# Designing a minibinder against an S-protein homolog

A tyrosine lies on a strand of our target, an S-protein homolog from Turnera subulata, with an arginine on one side and a leucine and proline on the other. This stretch offers a binder aromatic, charged and aliphatic chemistry side by side.

Target: MNSHLLLLLITLSISQLSNALSWSSLPWNKKTVVIYNLADPVVRVDCRDGPDSLGERYLPYGTEKGYEIKFTDVLPNLYFFGDTIYQCNAKIRGVEKRKTQWNAYDDSVQGYFDCIKEPCIWKIKRDGLYYAKSPGAQEKRVITFADIP

Starting binder, 72 residues: VDDDDDDDDDDFLDDLALKAWEIVESIDFSDDDDDGKEEFTITVEDDEGRRARFRFTYEGGNDSYSFILKKV

The two are predicted to dock like this:
Amino acid sequence: MNSHLLLLLITLSISQLSNALSWSSLPWNKKTVVIYNLADPVVRVDCRDGPDSLGERYLPYGTEKGYEIKFTDVLPNLYFFGDTIYQCNAKIRGVEKRKTQWNAYDDSVQGYFDCIKEPCIWKIKRDGLYYAKSPGAQEKRVITFADIP
Amino acid sequence: VDDDDDDDDDDFLDDLALKAWEIVESIDFSDDDDDGKEEFTITVEDDEGRRARFRFTYEGGNDSYSFILKKV
Repeated sequence: MNSHLLLLLITLSISQLSNALSWSSLPWNKKTVVIYNLADPVVRVDCRDGPDSLGERYLPYGTEKGYEIKFTDVLPNLYFFGDTIYQCNAKIRGVEKRKTQWNAYDDSVQGYFDCIKEPCIWKIKRDGLYYAKSPGAQEKRVITFADIP
Repeated sequence: VDDDDDDDDDDFLDDLALKAWEIVESIDFSDDDDDGKEEFTITVEDDEGRRARFRFTYEGGNDSYSFILKKV
């Protein structure tokens, strides 16, 4: 088989694969943040990607059905992409309803390699909002809720 | 303590969403061979006749699953 023909066939295959594997599908820039509701039977969460709302979601209680935000954090040096920020609002029903606002992801806070191999974890609990860099990492309470039933 | 503001107008949506989740939990998703994404609408009603419509999205992949319930 001619090596020029083989190279052409490889090039054609790579080109089709590149079209199917758009820039946003590259593995080193795919990140996941997960939000779990451990506060009420249902918690409302509304997150936005910069100015773009992802829509309000109703999270059931438990660690089996979390809100996964999967996104591409494009190379941090590319000017026209800007900073990647996912700002979230949660409404927690209870004896006294609570609304909390936080950044579930922020390029200036999370490291470049964070949230890639393992998701970054947020847990909404009745006493506060908890963050862990991975499912097995130690949780830290980031926001304390003043009124705990 | 004051607990009767806009919360009463919103609380029925949380209760209806819980009903929607109970329906979704009865659905078997093991039969989808493709992308593992399914989406449908659930209309639920409470005892007072108040209704809400939710879009349910199931997105499977690897060993992780995403269950999304959004109000429409």

Every structure and every shift in binding here comes from computation rather than measurement. The starting binder has no reliably predicted position on the target. Each variant is built from, and compared with, the best design so far, called the incumbent.

## 1. A17V and Y65K

A17V enlarges a side chain on the binder's helix, and Y65K replaces a loop aromatic with a positive charge. Neither original residue has dependable contacts. Following these changes, the complex is predicted to be less stable. The variant finds no settled position either, so contacts cannot explain the decline.

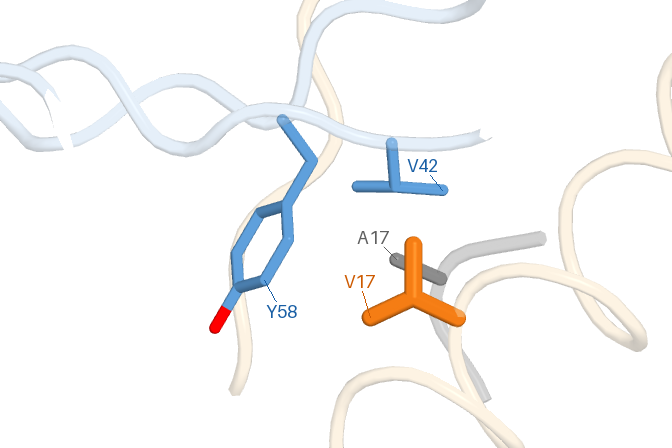
Binder A17V near target V42 and Y58, with the old side chain gray, the new one orange and target residues blue. These views use one predicted model apiece and draw its polar contacts as dashes; the text counts only contacts that most of the models share.

## 2. F54L and F67Y

Two binder strand phenylalanines, neither with a known partner, become leucine and tyrosine. Introducing the pair is expected to lower binding. Placement remains uncertain, and we cannot tell which change is responsible.

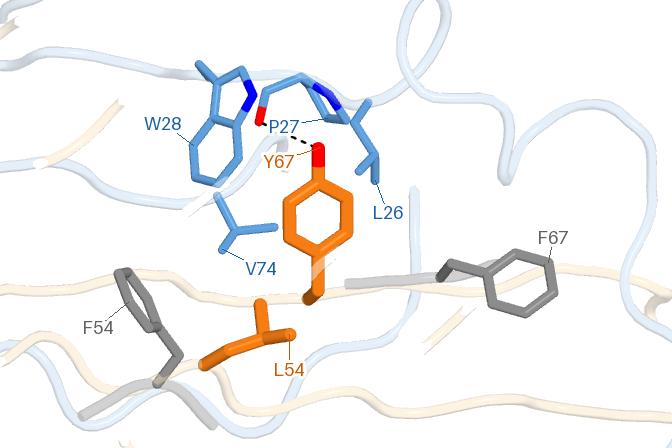
Binder F54L and F67Y near target L26, P27, W28 and V74, with the old binder superimposed on the new pose.

## 3. D10E and I68F

D10E lengthens an acidic loop residue, and I68F puts a ring on the binder's third strand, where no contacts are yet established. Against the incumbent, predicted binding is stronger, and both changes are kept.

A credible complex now appears. Binder E10 lies against target R44 and K91, with a backbone hydrogen bond to R44, while binder F68 rests on target R57 and Y67. An acid suits basic neighbors, and a ring suits flat arginine and tyrosine groups, so either change may contribute.

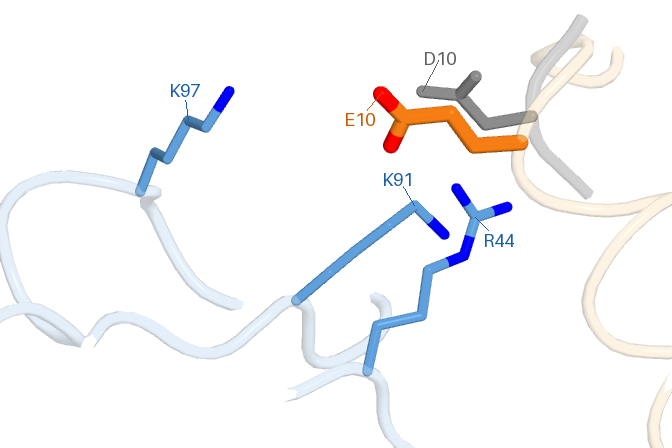
Binder D10E with target R44, K91 and K97.

## 4. F68Y

This change adds a hydroxyl to the binder ring that meets target R57 and Y67. Following F68Y, the modelled complex is about equally stable, and F68 stays. The tyrosine keeps R57 but loses Y67. Binder S66 gains contact with target E68, while binder E10 stops packing against target R44, so gains and losses may cancel.

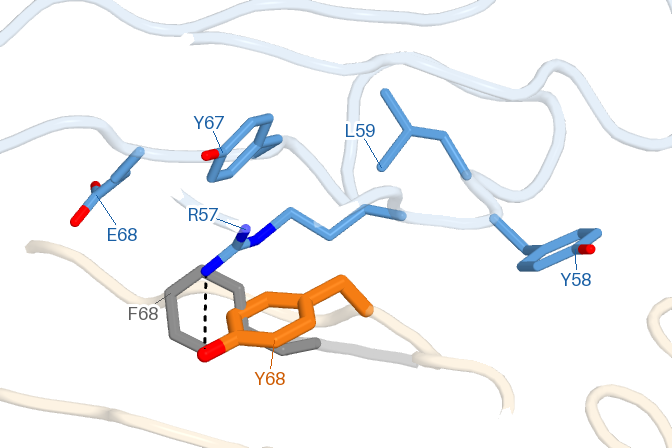
Binder F68Y with target R57, Y58, L59, Y67 and E68.

## 5. L69V

Binder L69, on the third strand, shares a main-chain hydrogen bond with target Y58. Introducing valine is predicted to lower binding. The binder's position becomes uncertain. Valine can make the same backbone bond, so leucine's side chain probably helps hold the strand in place.

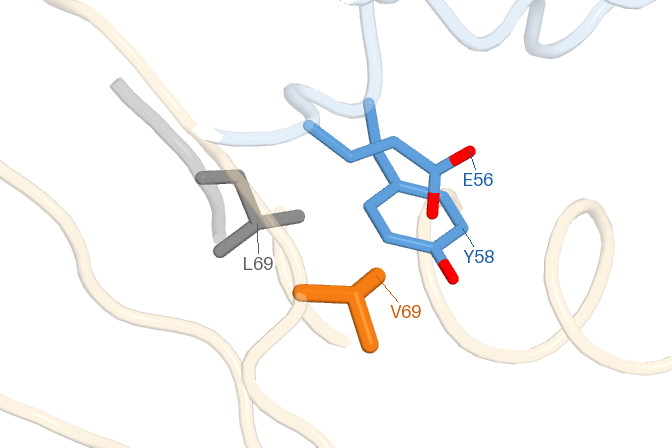
Binder L69V, superimposed on the earlier pose, with target E56 and Y58.

## 6. F67Q

Binder F67, a strand residue resting against target K65, becomes polar glutamine. Compared with the incumbent, computed binding is stronger, and Q67 is carried forward.

Its main chain hydrogen-bonds to that of target G66, and binder S66 now touches target E68. Perhaps the slimmer, more flexible side chain lets the two backbones approach.

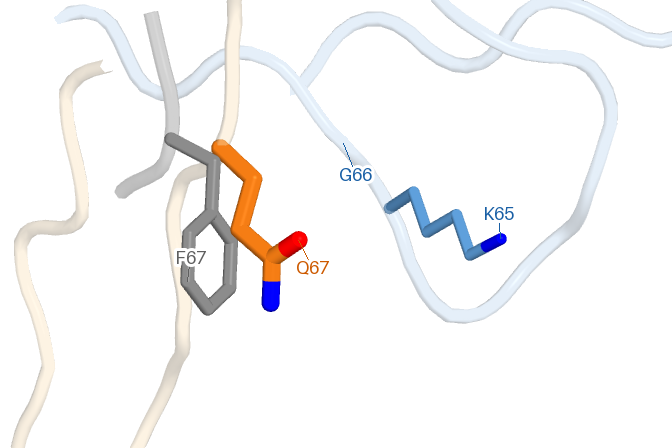
Binder F67Q with target K65 and G66.

## 7. S64Y

Binder S64, in a loop, hydrogen-bonds to target E68. Following its replacement by tyrosine, the predicted complex is far less stable. No reliable arrangement survives, suggesting that the loop has little room for a large ring here.

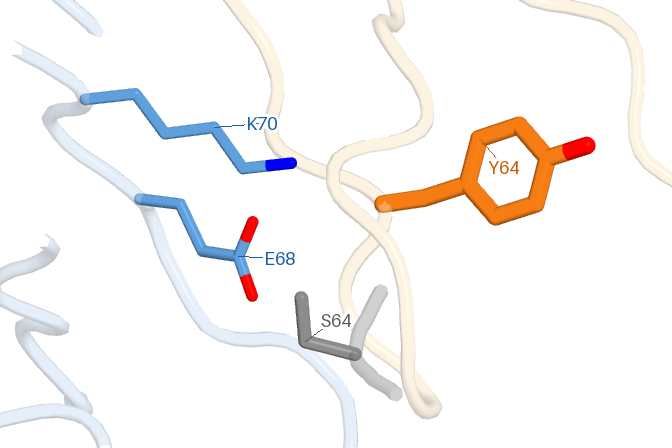
Binder S64Y, superimposed on the earlier pose, with target E68 and K70.

## 8. W21I

From the binder's helix, W21 leans on target P60 and hydrogen-bonds to the backbone of target Y58. Introducing isoleucine is expected to lower binding sharply. The binder no longer docks convincingly. Isoleucine is hydrophobic too, but lacks both the hydrogen-bond donor and the broad ring, and either loss could matter.

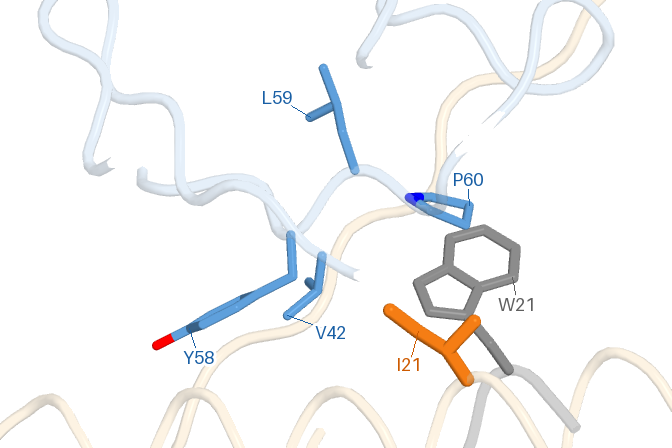
Binder W21I with target V42, Y58, L59 and P60.

## 9. L69K

Lysine now replaces binder L69, the backbone partner of target Y58. Against the incumbent, predicted binding is far weaker. The model again cannot place the binder. With both a shorter and a charged residue failing, the position seems to need leucine's shape and nonpolar character.

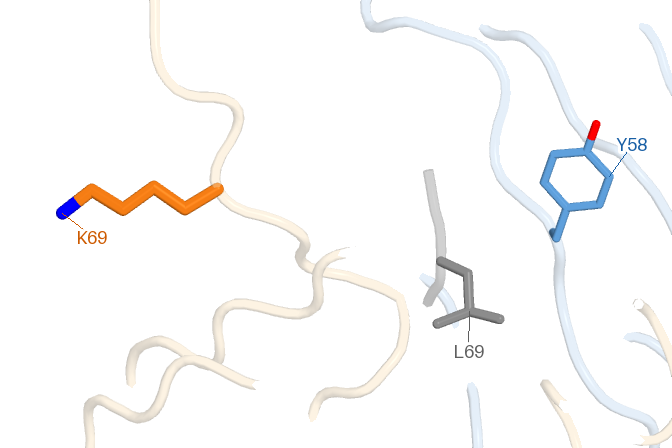
Binder L69K, superimposed on the earlier pose, with target Y58.

## 10. W21F and E25N

Both changes lie on the binder's helix, where W21 contacts target Y58 and P60, and E25 forms a salt bridge with target K65. Following the pair, the complex is predicted to be more stable, and both are kept.

Binder F21 settles against target V42, Y58, L59 and P60, a largely nonpolar patch that suits a plain ring. Binder N25 has no lasting partner. Meanwhile, binder Y65 gains a main-chain bond with target G66, and binder Q67 leans on target K65. The tryptophan's hydrogen bond and the salt bridge thus seem dispensable, though neither change alone can claim the gain.

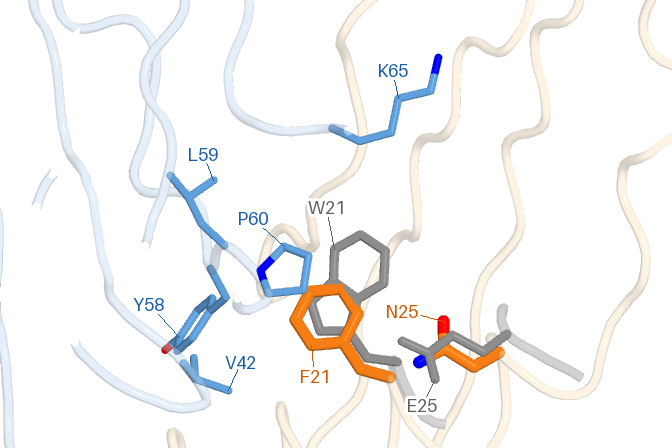
Binder W21F and E25N with target V42, Y58, L59, P60 and K65.

## 11. S64Y

In the present incumbent, binder S64 makes a backbone hydrogen bond to target K65. Introducing tyrosine in this setting is predicted to lower binding greatly. The defined pose disappears again. Although serine's partner has shifted, the apparent need for a small residue persists.

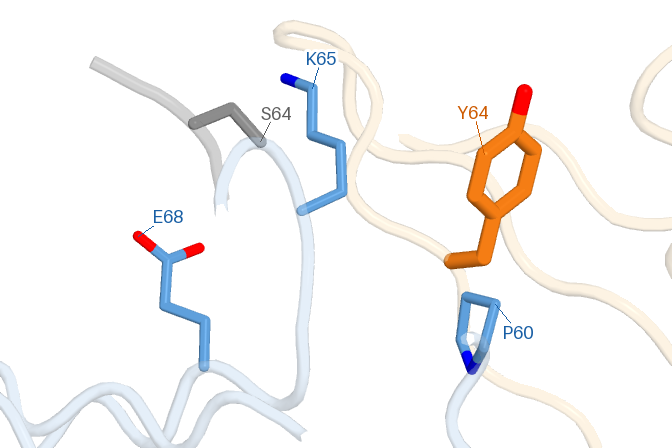
Binder S64Y, superimposed on the earlier pose, with target P60, K65 and E68.

## 12. F21Q and Y65D

Binder F21 covers the target patch around V42 and P60. Binder Y65 touches target V34, E68 and P119, and bonds through its backbone to target G66. Against the incumbent, F21Q with Y65D is computed to bind far more weakly. No dependable complex forms. Two rings vanish together, and the aspartate may also repel target E68, so the causes cannot be separated.

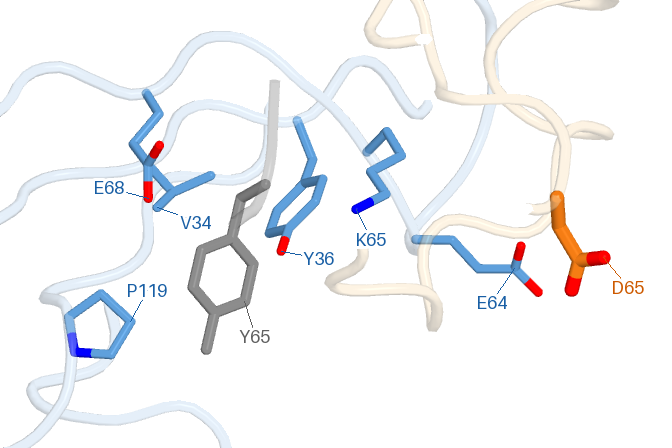
Binder Y65D, superimposed on the earlier pose, with target V34, Y36, E64, K65, E68 and P119.

## 13. F21Q and K70Q

Glutamine replaces both binder F21, on the nonpolar patch, and binder K70, which lies against target R57 despite their like charges. Following these changes, the modelled complex is far less stable.

Binder Q21 keeps target V42 and P60 but loses Y58 and L59, while binder Q70 still touches target R57. Binder D14 gains a salt bridge with target K91, but binder E10 and L13 lose their respective links to target R44 and Y58. Since removing a repulsion should help, the missing ring is the likelier cause.

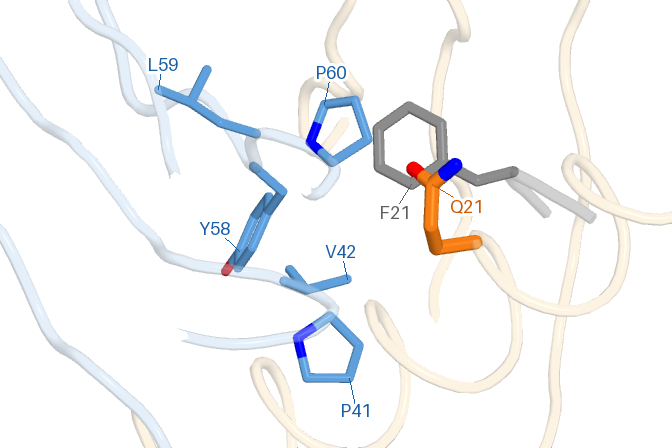
Binder F21Q with target P41, V42, Y58, L59 and P60.

## 14. L13E and S64Y

Binder L13 rests on target Y58 from the helix, and binder S64 bonds to target K65. Introducing glutamate and tyrosine, respectively, is expected to lower binding sharply. The binder has no clear placement. S64Y does this by itself, so we learn little about L13E.

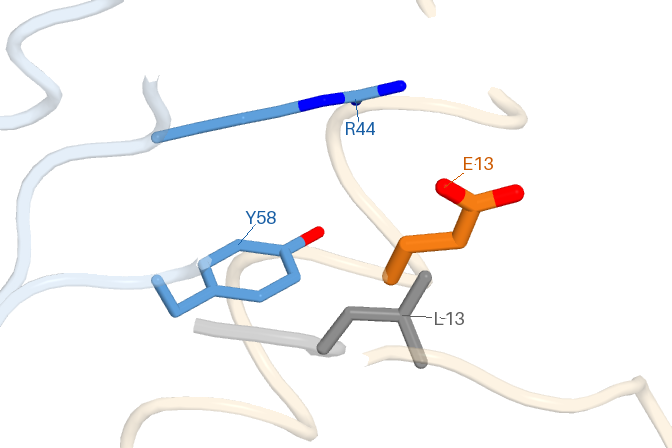
Binder L13E with target R44 and Y58.

## 15. Y65F and F68W

Y65F removes the hydroxyl from the binder ring beside target V34, E68 and P119. F68W enlarges the ring on target R57 and Y67. Against the incumbent, predicted binding is weaker.

Binder W68 keeps those partners, but binder F65 shifts to target K65, with a backbone bond to target E68, leaving V34, P119 and G66. Binder Q67 gains a hydrogen bond to target K65, and binder L13 loses target Y58. The hydroxyl may help orient the loop, or the larger ring may displace the binder.

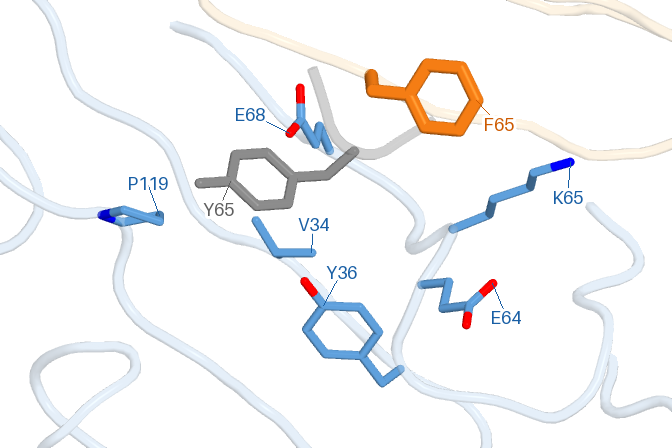
Binder Y65F with target V34, Y36, E64, K65, E68 and P119.

## 16. D15W and K71L

Binder D15, on the helix, forms a salt bridge with target R93, while binder K71 only grazes target Y58. Following D15W and K71L, the complex is predicted to be less stable. Binder W15 finds no consistent partner, and L71 remains marginal. The lost charge pair is the most plausible explanation.

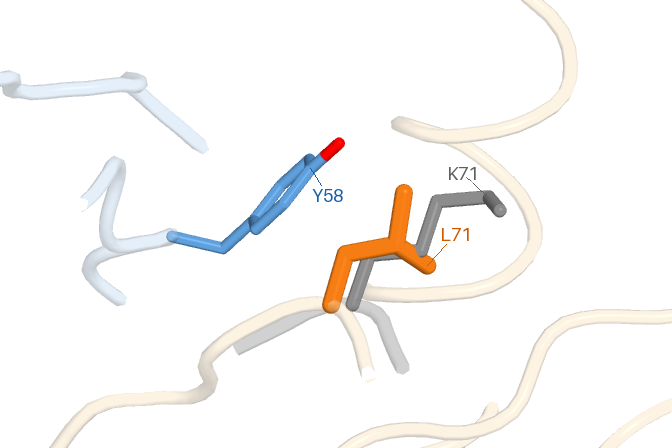
Binder K71L with target Y58.

## 17. S66N

Binder S66, in the loop before the third strand, only brushes target K65, G66 and E68. Introducing asparagine is predicted to raise binding, and the change is kept. N66 lies against target E68 and hydrogen-bonds to its backbone, probably because the amide reaches farther than serine's hydroxyl.

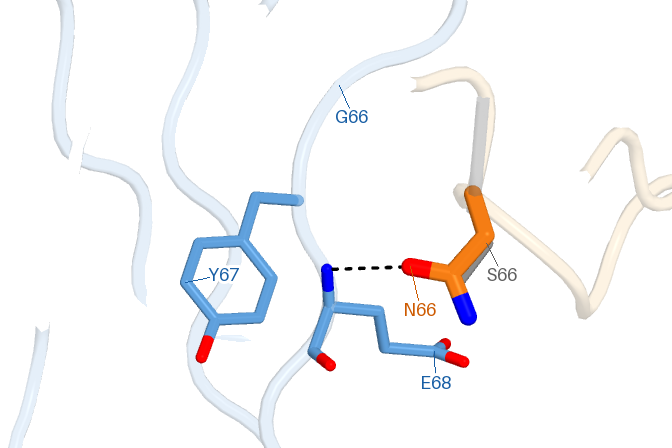
Binder S66N with target G66, Y67 and E68.

## What this target asks of a binder

The best design is variant 17, carrying D10E, W21F, E25N, S66N, F67Q and I68F. Its interface is modelled with confidence, and its predicted binding far exceeds that of the start.

Final binder: VDDDDDDDDEDFLDDLALKAFEIVNSIDFSDDDDDGKEEFTITVEDDEGRRARFRFTYEGGNDSYNQFLKKV

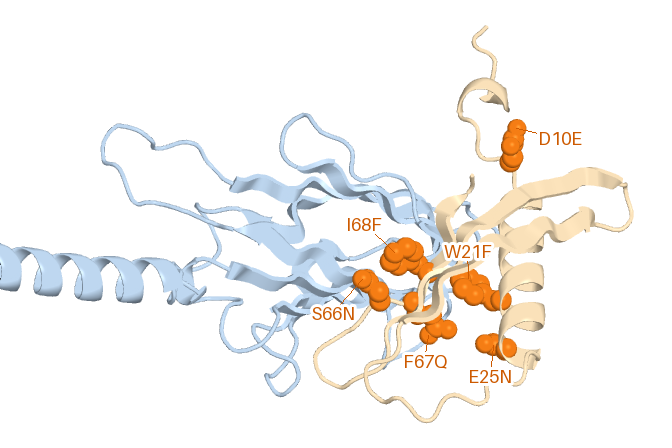
The final complex, with the target pale blue, the binder pale orange and side chains that differ from the start as orange spheres.

The predictions favor nonpolar cover around target V42, Y58, L59 and P60, centered on binder F21 and supported by L13, A17, L18 and F54. They also favor acids facing the target's basic residues: binder D11 pairs with target K97, D14 with R44, and D15 with R93, though none of these is tested alone.

Along the binder's loop and third strand, backbone bonds to target Y58, K65, G66 and E68 carry much of the modelled interface. The preferred binder side chains are a small serine at 64, tyrosine at 65, amides at 66 and 67, phenylalanine or tyrosine at 68, and leucine at 69.

The predictions argue most clearly against a bulky ring at binder position 64, valine or lysine at 69, and isoleucine at 21. Evidence from paired changes also discourages glutamine at 21, replacing Y65 and giving up the acid at 15.